User: The target is short-chain dehydrogenase/reductase SDR.

Target sequence: MRIGNVINISSGASKMPLPAASLYSASKAALDAITISLSKELGSRNVRVNSILPGATETEGATSAGVTAGSYYEKMFIANTPLGRRGQPNDIAKAAVFLASDDAAWITGEQISVSGGMYGF

Starting minibinder: SPDDNRIMVINVLDPRSPRRYTFYRDRDGRLAVEIVNLRDPGDRRTVPLASMGDMLARLQAVLARVL

Predicted structure:
């Protein structure tokens, strides 16, 4: 019987807080603390709990906020991403599926950057 | 029910629409996702999924909206 596992969608802002977004950054840091606490509580039931910290990702929200093809902000994000592109929702989705799989059986209580290298932690 | 065979639980805590997505197989082996509104947990629904590929596509669509 598969017990399933929990993946909290966090942000790099949890570890590298952003100006003008202190409440957002604080909420994501709190979510990461919850990840760690629950991983310790649920480990005996073989339930794993992890956070994904996405990098700059091409989303409807980012486009609406002005991060469009060729924009200053897109260029800045790409320049700060070692893999040389913004992430796609699929890049994050595949990481979640991996973390849910038995291939990740020894991974719990972790804050996992899925960022193309944008976050150096 | 999502208590049967959970595959993964995805928590998305967007302030405007905080939601929990529980991907699972029911007792007949059919894939589904339960979507719970965390501000109003009685507001929940279950969506059948045709395949593991459909599960991935659903997760991609969720992440495209909320990230």
């Amino acid at each position: 019987m598969r017990i399933g596992n929990v993946i909290n969608i966090s942000s790099g802002a949890s570890k590298m807080p952003l100006p003008a977004a202190s409440l957002y950054s604080a909420s994501k840091a709190a979510l990461d603390a919850i990840t760690i606490s629950l991983s310790k509580e649920l480990g005996s039931r073989n339930v794993r709990v992890n956070s994904i910290l996405p990098g700059a990702t091409e989303t409807e929200g980012a486009t609406s906020a002005g991060v469009t093809a060729g924009s200053y902000y897109e260029k800045m994000f790409i320049a700060n991403t070692p893999l040389g592109r913004r992430g796609q929702p699929n890049d994050i989705a595949k990481a979640a599926v991996f973390l849910a799989s038995d291939d990740a059986a020894w991974i719990t209580g972790e804050q996992i950057s899925v960022s193309g290298g944008m976050y150096g932690f | 029910s999502p208590d049967d065979n959970r595959i993964m639980v995805i928590n998305v805590l967007d302030p405007r629409s905080p939601r929990r997505y529980t991907f699972y197989r029911d007792r007949d082996g059919r894939l589904a996702v339960e979507i719970v509104n965390l501000r109003d947990p009685g507001d929940r629904r279950t969506v059948p999924l045709a395949s593991m590929g459909d599960m991935l596509a659903r997760l991609q669509a969720v992440l495209a909206r909320v990230l």

Advisor: All structures here are models, and every effect on binding is an estimate that no experiment has checked.

User: Round 1 is S1G+I10V+L56Q. In the binder, S1 has no lasting contact, I10 rests on target I7 and I9, and L56 meets target A93. What happens?

Advisor: Predicted binding is improved, and this becomes the incumbent, the design that further replacements build on. On the binder's first strand, V10 keeps only I9. On its helix, Q56 hydrogen-bonds to target N90 and touches V97. Binder L67 trades contact with target I92 for a backbone hydrogen bond to T59. An amide may suit polar N90 better than leucine does, but no replacement is isolated here.

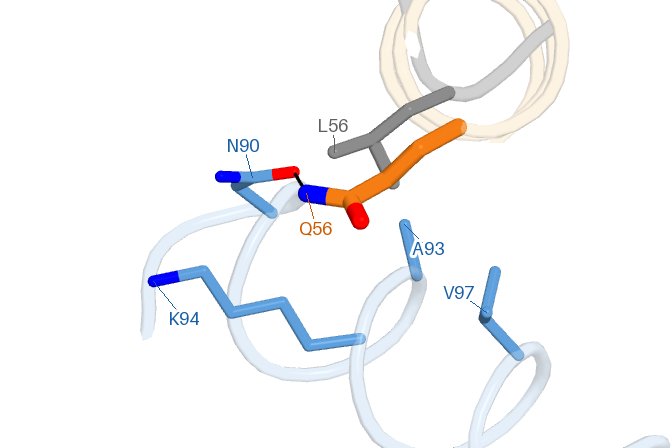
L56Q beside target N90, A93, K94 and V97, with the old side chain gray, the new one orange and target residues blue. The close-ups each come from a single predicted structure, whose polar contacts are dashed; the text goes by what most predictions agree on, which may be fewer bonds.

User: Round 2 is L59F, at a helix leucine touching target A93.

Advisor: Computed binding goes down sharply, so L59 stays. The phenylalanine reaches target I9, A93 and A96, but its rigid ring may be too bulky for the helix to sit comfortably.

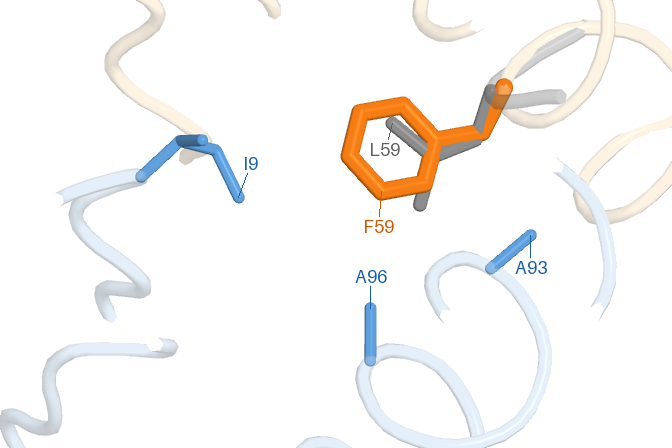
L59F with target I9, A93 and A96.

User: What about M8I+Q60A in round 3? Strand residue M8 touches target A100, and helix residue Q60 touches target P89 and N90.

Advisor: The pair underperforms in silico and is dropped. Both positions keep their partners, and I8 adds target I7. However, binder V9 loses its backbone hydrogen bond with target N5, and binder N11 its bonds with target I7 and N8. Disturbed strand pairing is a plausible cause.

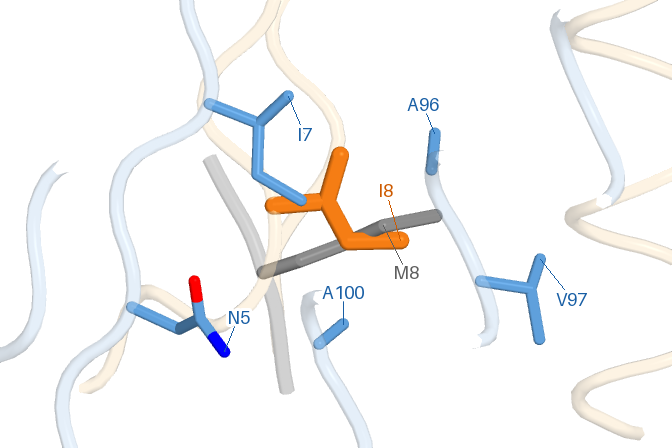
M8I among target N5, I7, A96, V97 and A100.

User: Round 4 is M55V, where the helix methionine just grazes target V97.

Advisor: Predicted binding is essentially unchanged, and the incumbent stands. Valine has no lasting contact, suggesting that the original one matters little.

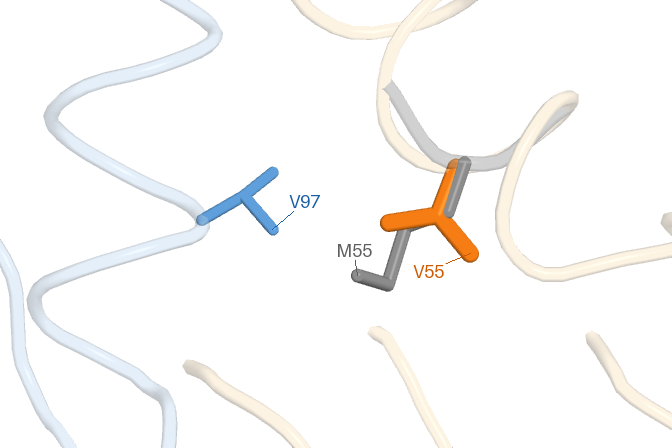
M55V near target V97.

User: Round 5 brings Q56H+R65G to the helix. Q56 bonds to target N90 and touches V97, while R65 lies against target E60.

Advisor: This design is predicted to bind far worse and is set aside. H56 retains V97 but loses the N90 bond, and G65 only brushes E60. Either loss could matter, as could glycine's tendency to loosen helices.

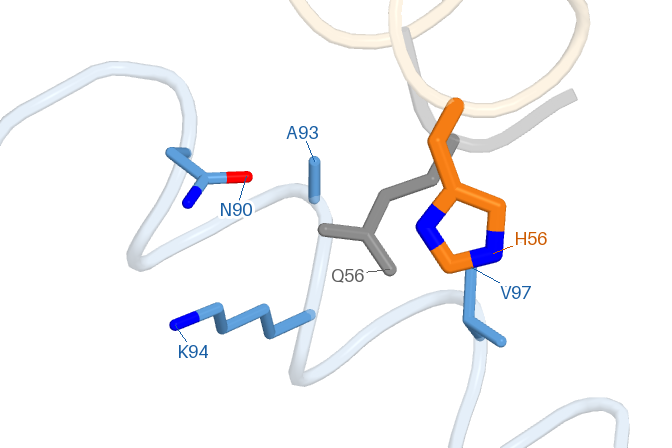
Q56H facing target N90, A93, K94 and V97.

User: Round 6 is N11H. This strand residue pairs with the backbone of target I7 and I9, and both touches and hydrogen-bonds to N8.

Advisor: Computed binding holds about level, so N11 remains. Histidine preserves all these contacts, probably because backbone pairing needs no particular side chain and its ring can also form hydrogen bonds.

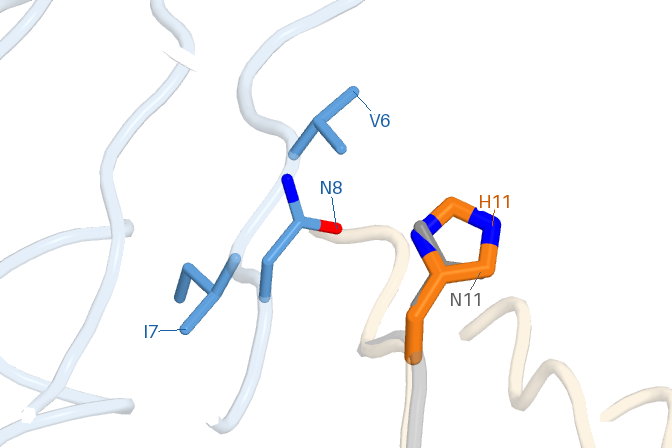
N11H alongside target V6, I7 and N8.

User: How does V12I fare in round 7? The strand valine sits against target I9.

Advisor: It outperforms the incumbent in silico and is carried forward. I12 still meets I9, and its extra carbon likely fills that hydrophobic contact more fully while keeping the branched shape that suits strands.

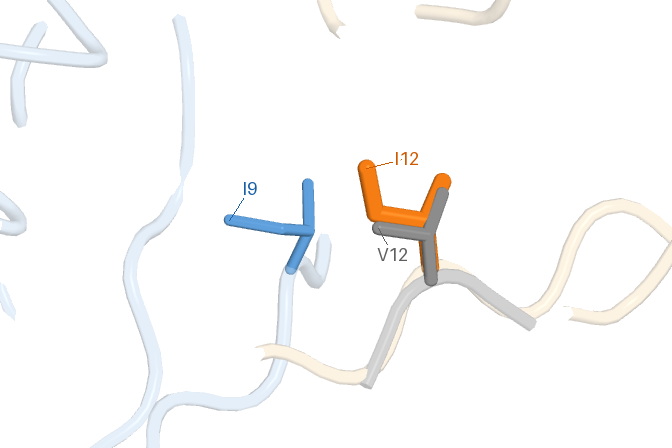
V12I against target I9.

User: Round 8 is A57R+Q60A in the helix. A57 has no regular partner, and Q60 touches target P89 and N90.

Advisor: Predicted binding is stronger, making this the incumbent. A60 keeps both partners, R57 finds none, and binder Q56 gains target A93. The helix may settle more snugly, though neither replacement can take sole credit. Since Q60A also appears in round 3, M8I now looks the likelier problem there.

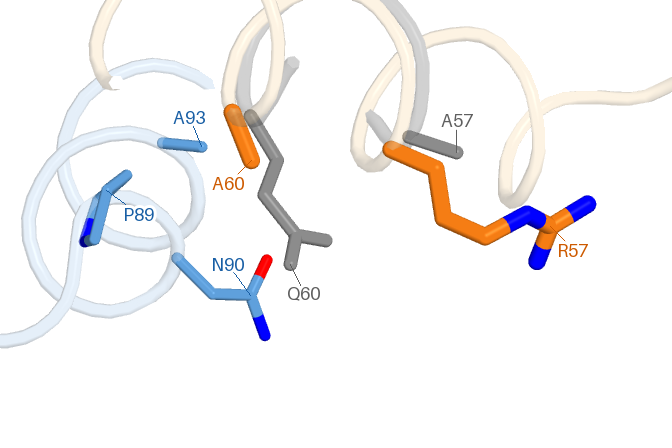
Q60A and A57R with target P89, N90 and A93.

User: Round 9 is R19H+E34Q+T46I, on the second, third and fourth strands. None of these residues consistently touches the target.

Advisor: Predicted binding is greatly reduced, and the set is discarded. The new residues make no lasting contact either, so the interface offers no explanation.

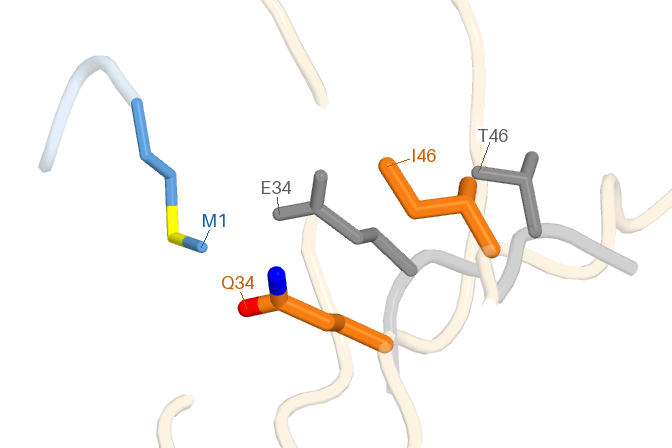
E34Q and T46I, shown with target M1.

User: Round 10 is N5G+E34Q+T46I. Of these, only loop residue N5 reaches the target, brushing M1.

Advisor: It performs about like the incumbent in silico and is not kept. None of the new residues holds a contact. E34Q and T46I appear tolerated, casting suspicion on R19H in round 9.

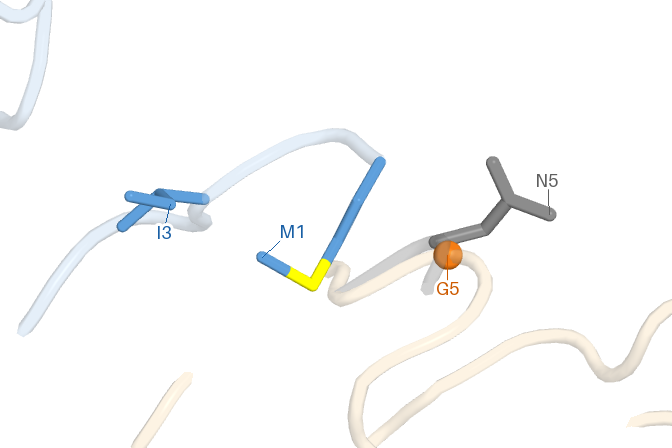
N5G near target M1 and I3.

User: And N5G+E34Q in round 11? Binder N5 again starts by grazing target M1, with E34 off the interface.

Advisor: Computed binding hardly moves, and the incumbent stays. G5 lightly touches target R2 and Q34 has no partner, so both seem peripheral.

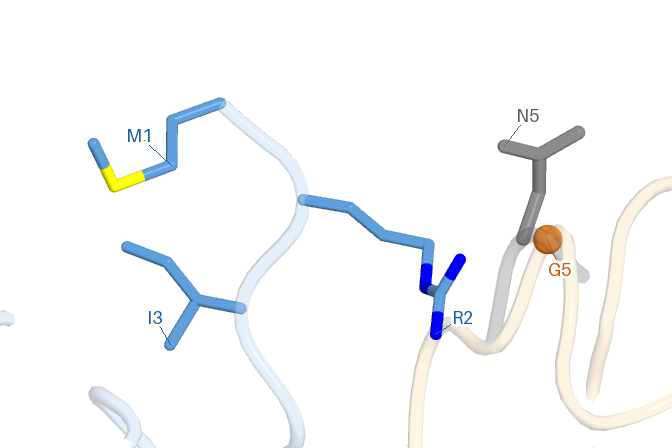
N5G with target M1, R2 and I3.

User: Round 12 is D4Y+R6Y+Q56L. In the loop, D4 has no partner and R6 skims target I3 and G4. Q56 bonds to target N90 and touches A93, K94 and V97.

Advisor: Predicted binding is weaker, so none is retained. Y4 stays free, Y6 meets target R2, and binder M8 gains target I7. L56 keeps A93 and K94 but gives up V97 and the N90 bond, which its hydrocarbon side chain cannot form. That fits rounds 1 and 5, although the tyrosines may contribute.

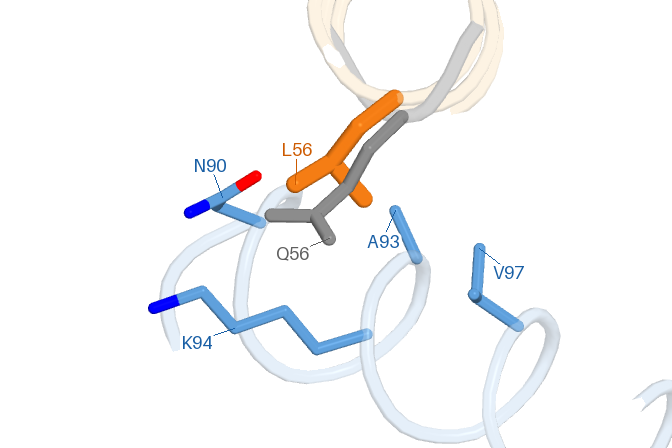
Q56L beside target N90, A93, K94 and V97.

User: Round 13 is N5G alone, at the loop residue that brushes target M1.

Advisor: Predicted binding is effectively unchanged, and N5 stays. Glycine loses the faint contact, which appears dispensable.

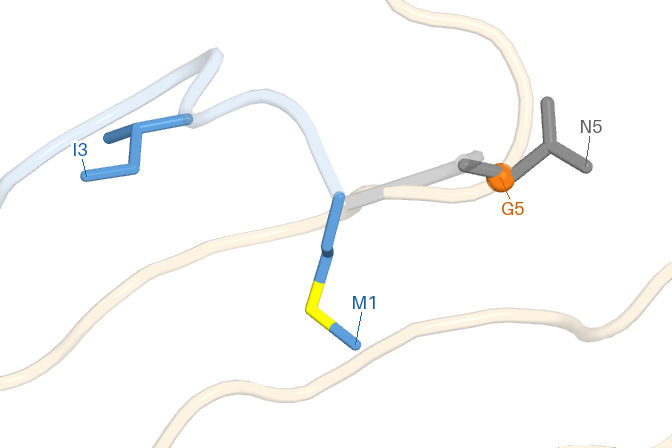
N5G beside target M1 and I3.

User: Round 14 is M8H+L63F+L67N. M8 touches target A100, helix residue L63 meets target I9, I92 and A93, and terminal L67 lies on target P54, T57 and T59.

Advisor: Computed binding goes down steeply, leaving the incumbent in place. H8 adds a hydrogen bond to the A100 backbone. F63 keeps I9 and I92, loses A93 and reaches P54, T57, T59 and P89. N67 holds only T59, with a backbone hydrogen bond.

Binder V10 shifts from target I9 to I7, while binder V9 and L59 lose target V6 and A93, respectively. The large ring may displace its neighbors while the polar replacements weaken hydrophobic packing, but these effects cannot be separated.

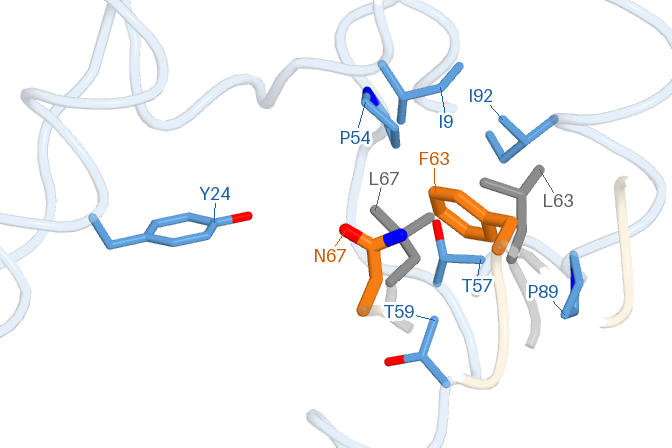
L63F and L67N among target I9, Y24, P54, T57, T59, P89 and I92.

User: Round 15 is T46I+R58Y, at strand and helix positions without regular target partners.

Advisor: The design is predicted to bind about equally well and is not adopted. Neither new side chain engages the target. Binder M8 picks up target V97, apparently to little effect.

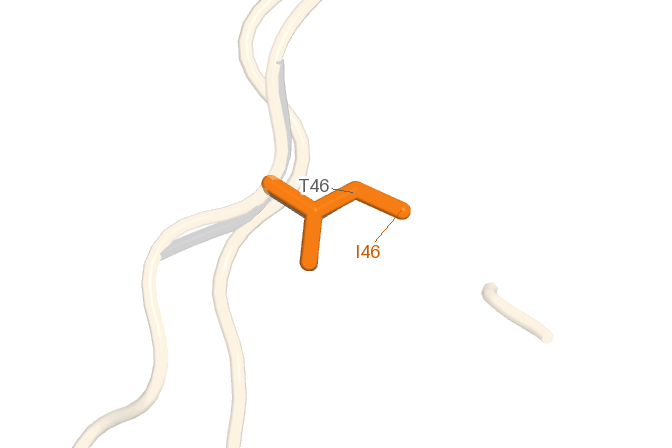
T46I, with no target residue close enough to draw.

User: Round 16 is N5G+R19H. N5 grazes target M1, and R19 has no lasting contact.

Advisor: It underperforms in silico and is dropped. Neither new residue holds a contact, though binder I7 gains a backbone hydrogen bond with target N5. Because N5G alone is neutral, R19H is the likely cause. The contacts do not show why, but arginine may support the binder's own fold.

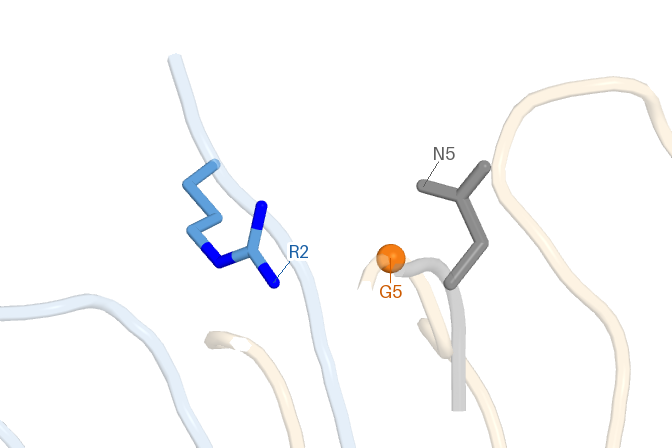
N5G near target R2, with the old binder laid onto the new pose.

User: Round 17 is R58Y alone, at a helix arginine off the interface.

Advisor: Computed binding stays about the same, so R58 remains. Tyrosine also finds no partner, consistent with round 15.

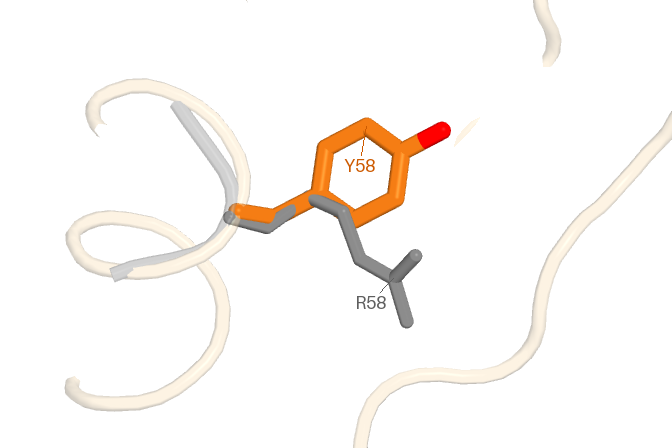
R58Y, with no target residue within drawing range.

User: Which design comes out best overall?

Advisor: The incumbent from round 8, carrying S1G+I10V+V12I+L56Q+A57R+Q60A. It is predicted to bind far better than the starting design, and its interface is modeled with confidence.

Final sequence: GPDDNRIMVVNILDPRSPRRYTFYRDRDGRLAVEIVNLRDPGDRRTVPLASMGDMQRRLAAVLARVL

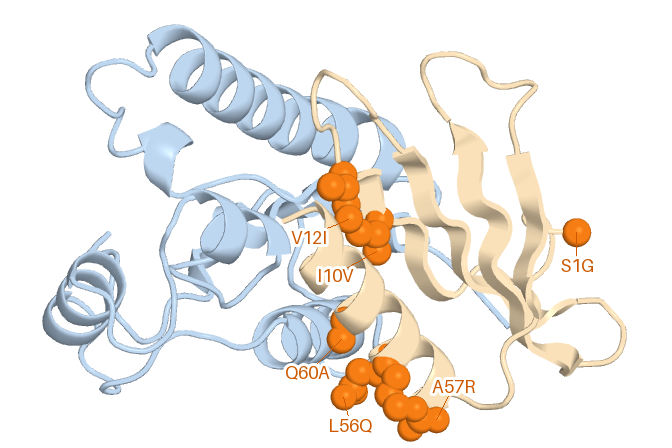
The final complex, with the target pale blue, the binder pale orange and side chains that differ from the start as orange spheres.

User: What does this target want from a binder?

Advisor: The predictions favor a strand whose positions 9 and 11 pair with the backbone of target N5, I7 and I9. Asparagine or histidine serves at 11, surrounded by hydrophobic residues: binder M8 on target A100, V10 and I12 on target I9, and L13 on target L31. Isoleucine at 12 is the only gain traced to a single replacement.

On the helix side, they favor Q56 bonding to target N90, accept a small A60 beside target P89, and retain leucines at 59, 63 and 67 against target A93, I92 and P54, respectively. Except at 59, that evidence comes from combined replacements.

They argue against phenylalanine at 59, histidine at 19 and, less certainly, M8I, Q56H+R65G and the individual parts of M8H+L63F+L67N. Binder positions 5, 34, 46, 55 and 58 tolerate the replacements tried. Overall, predicted binding favors intact strand pairing and well-fitted aliphatic side chains over larger rings that merely touch more residues.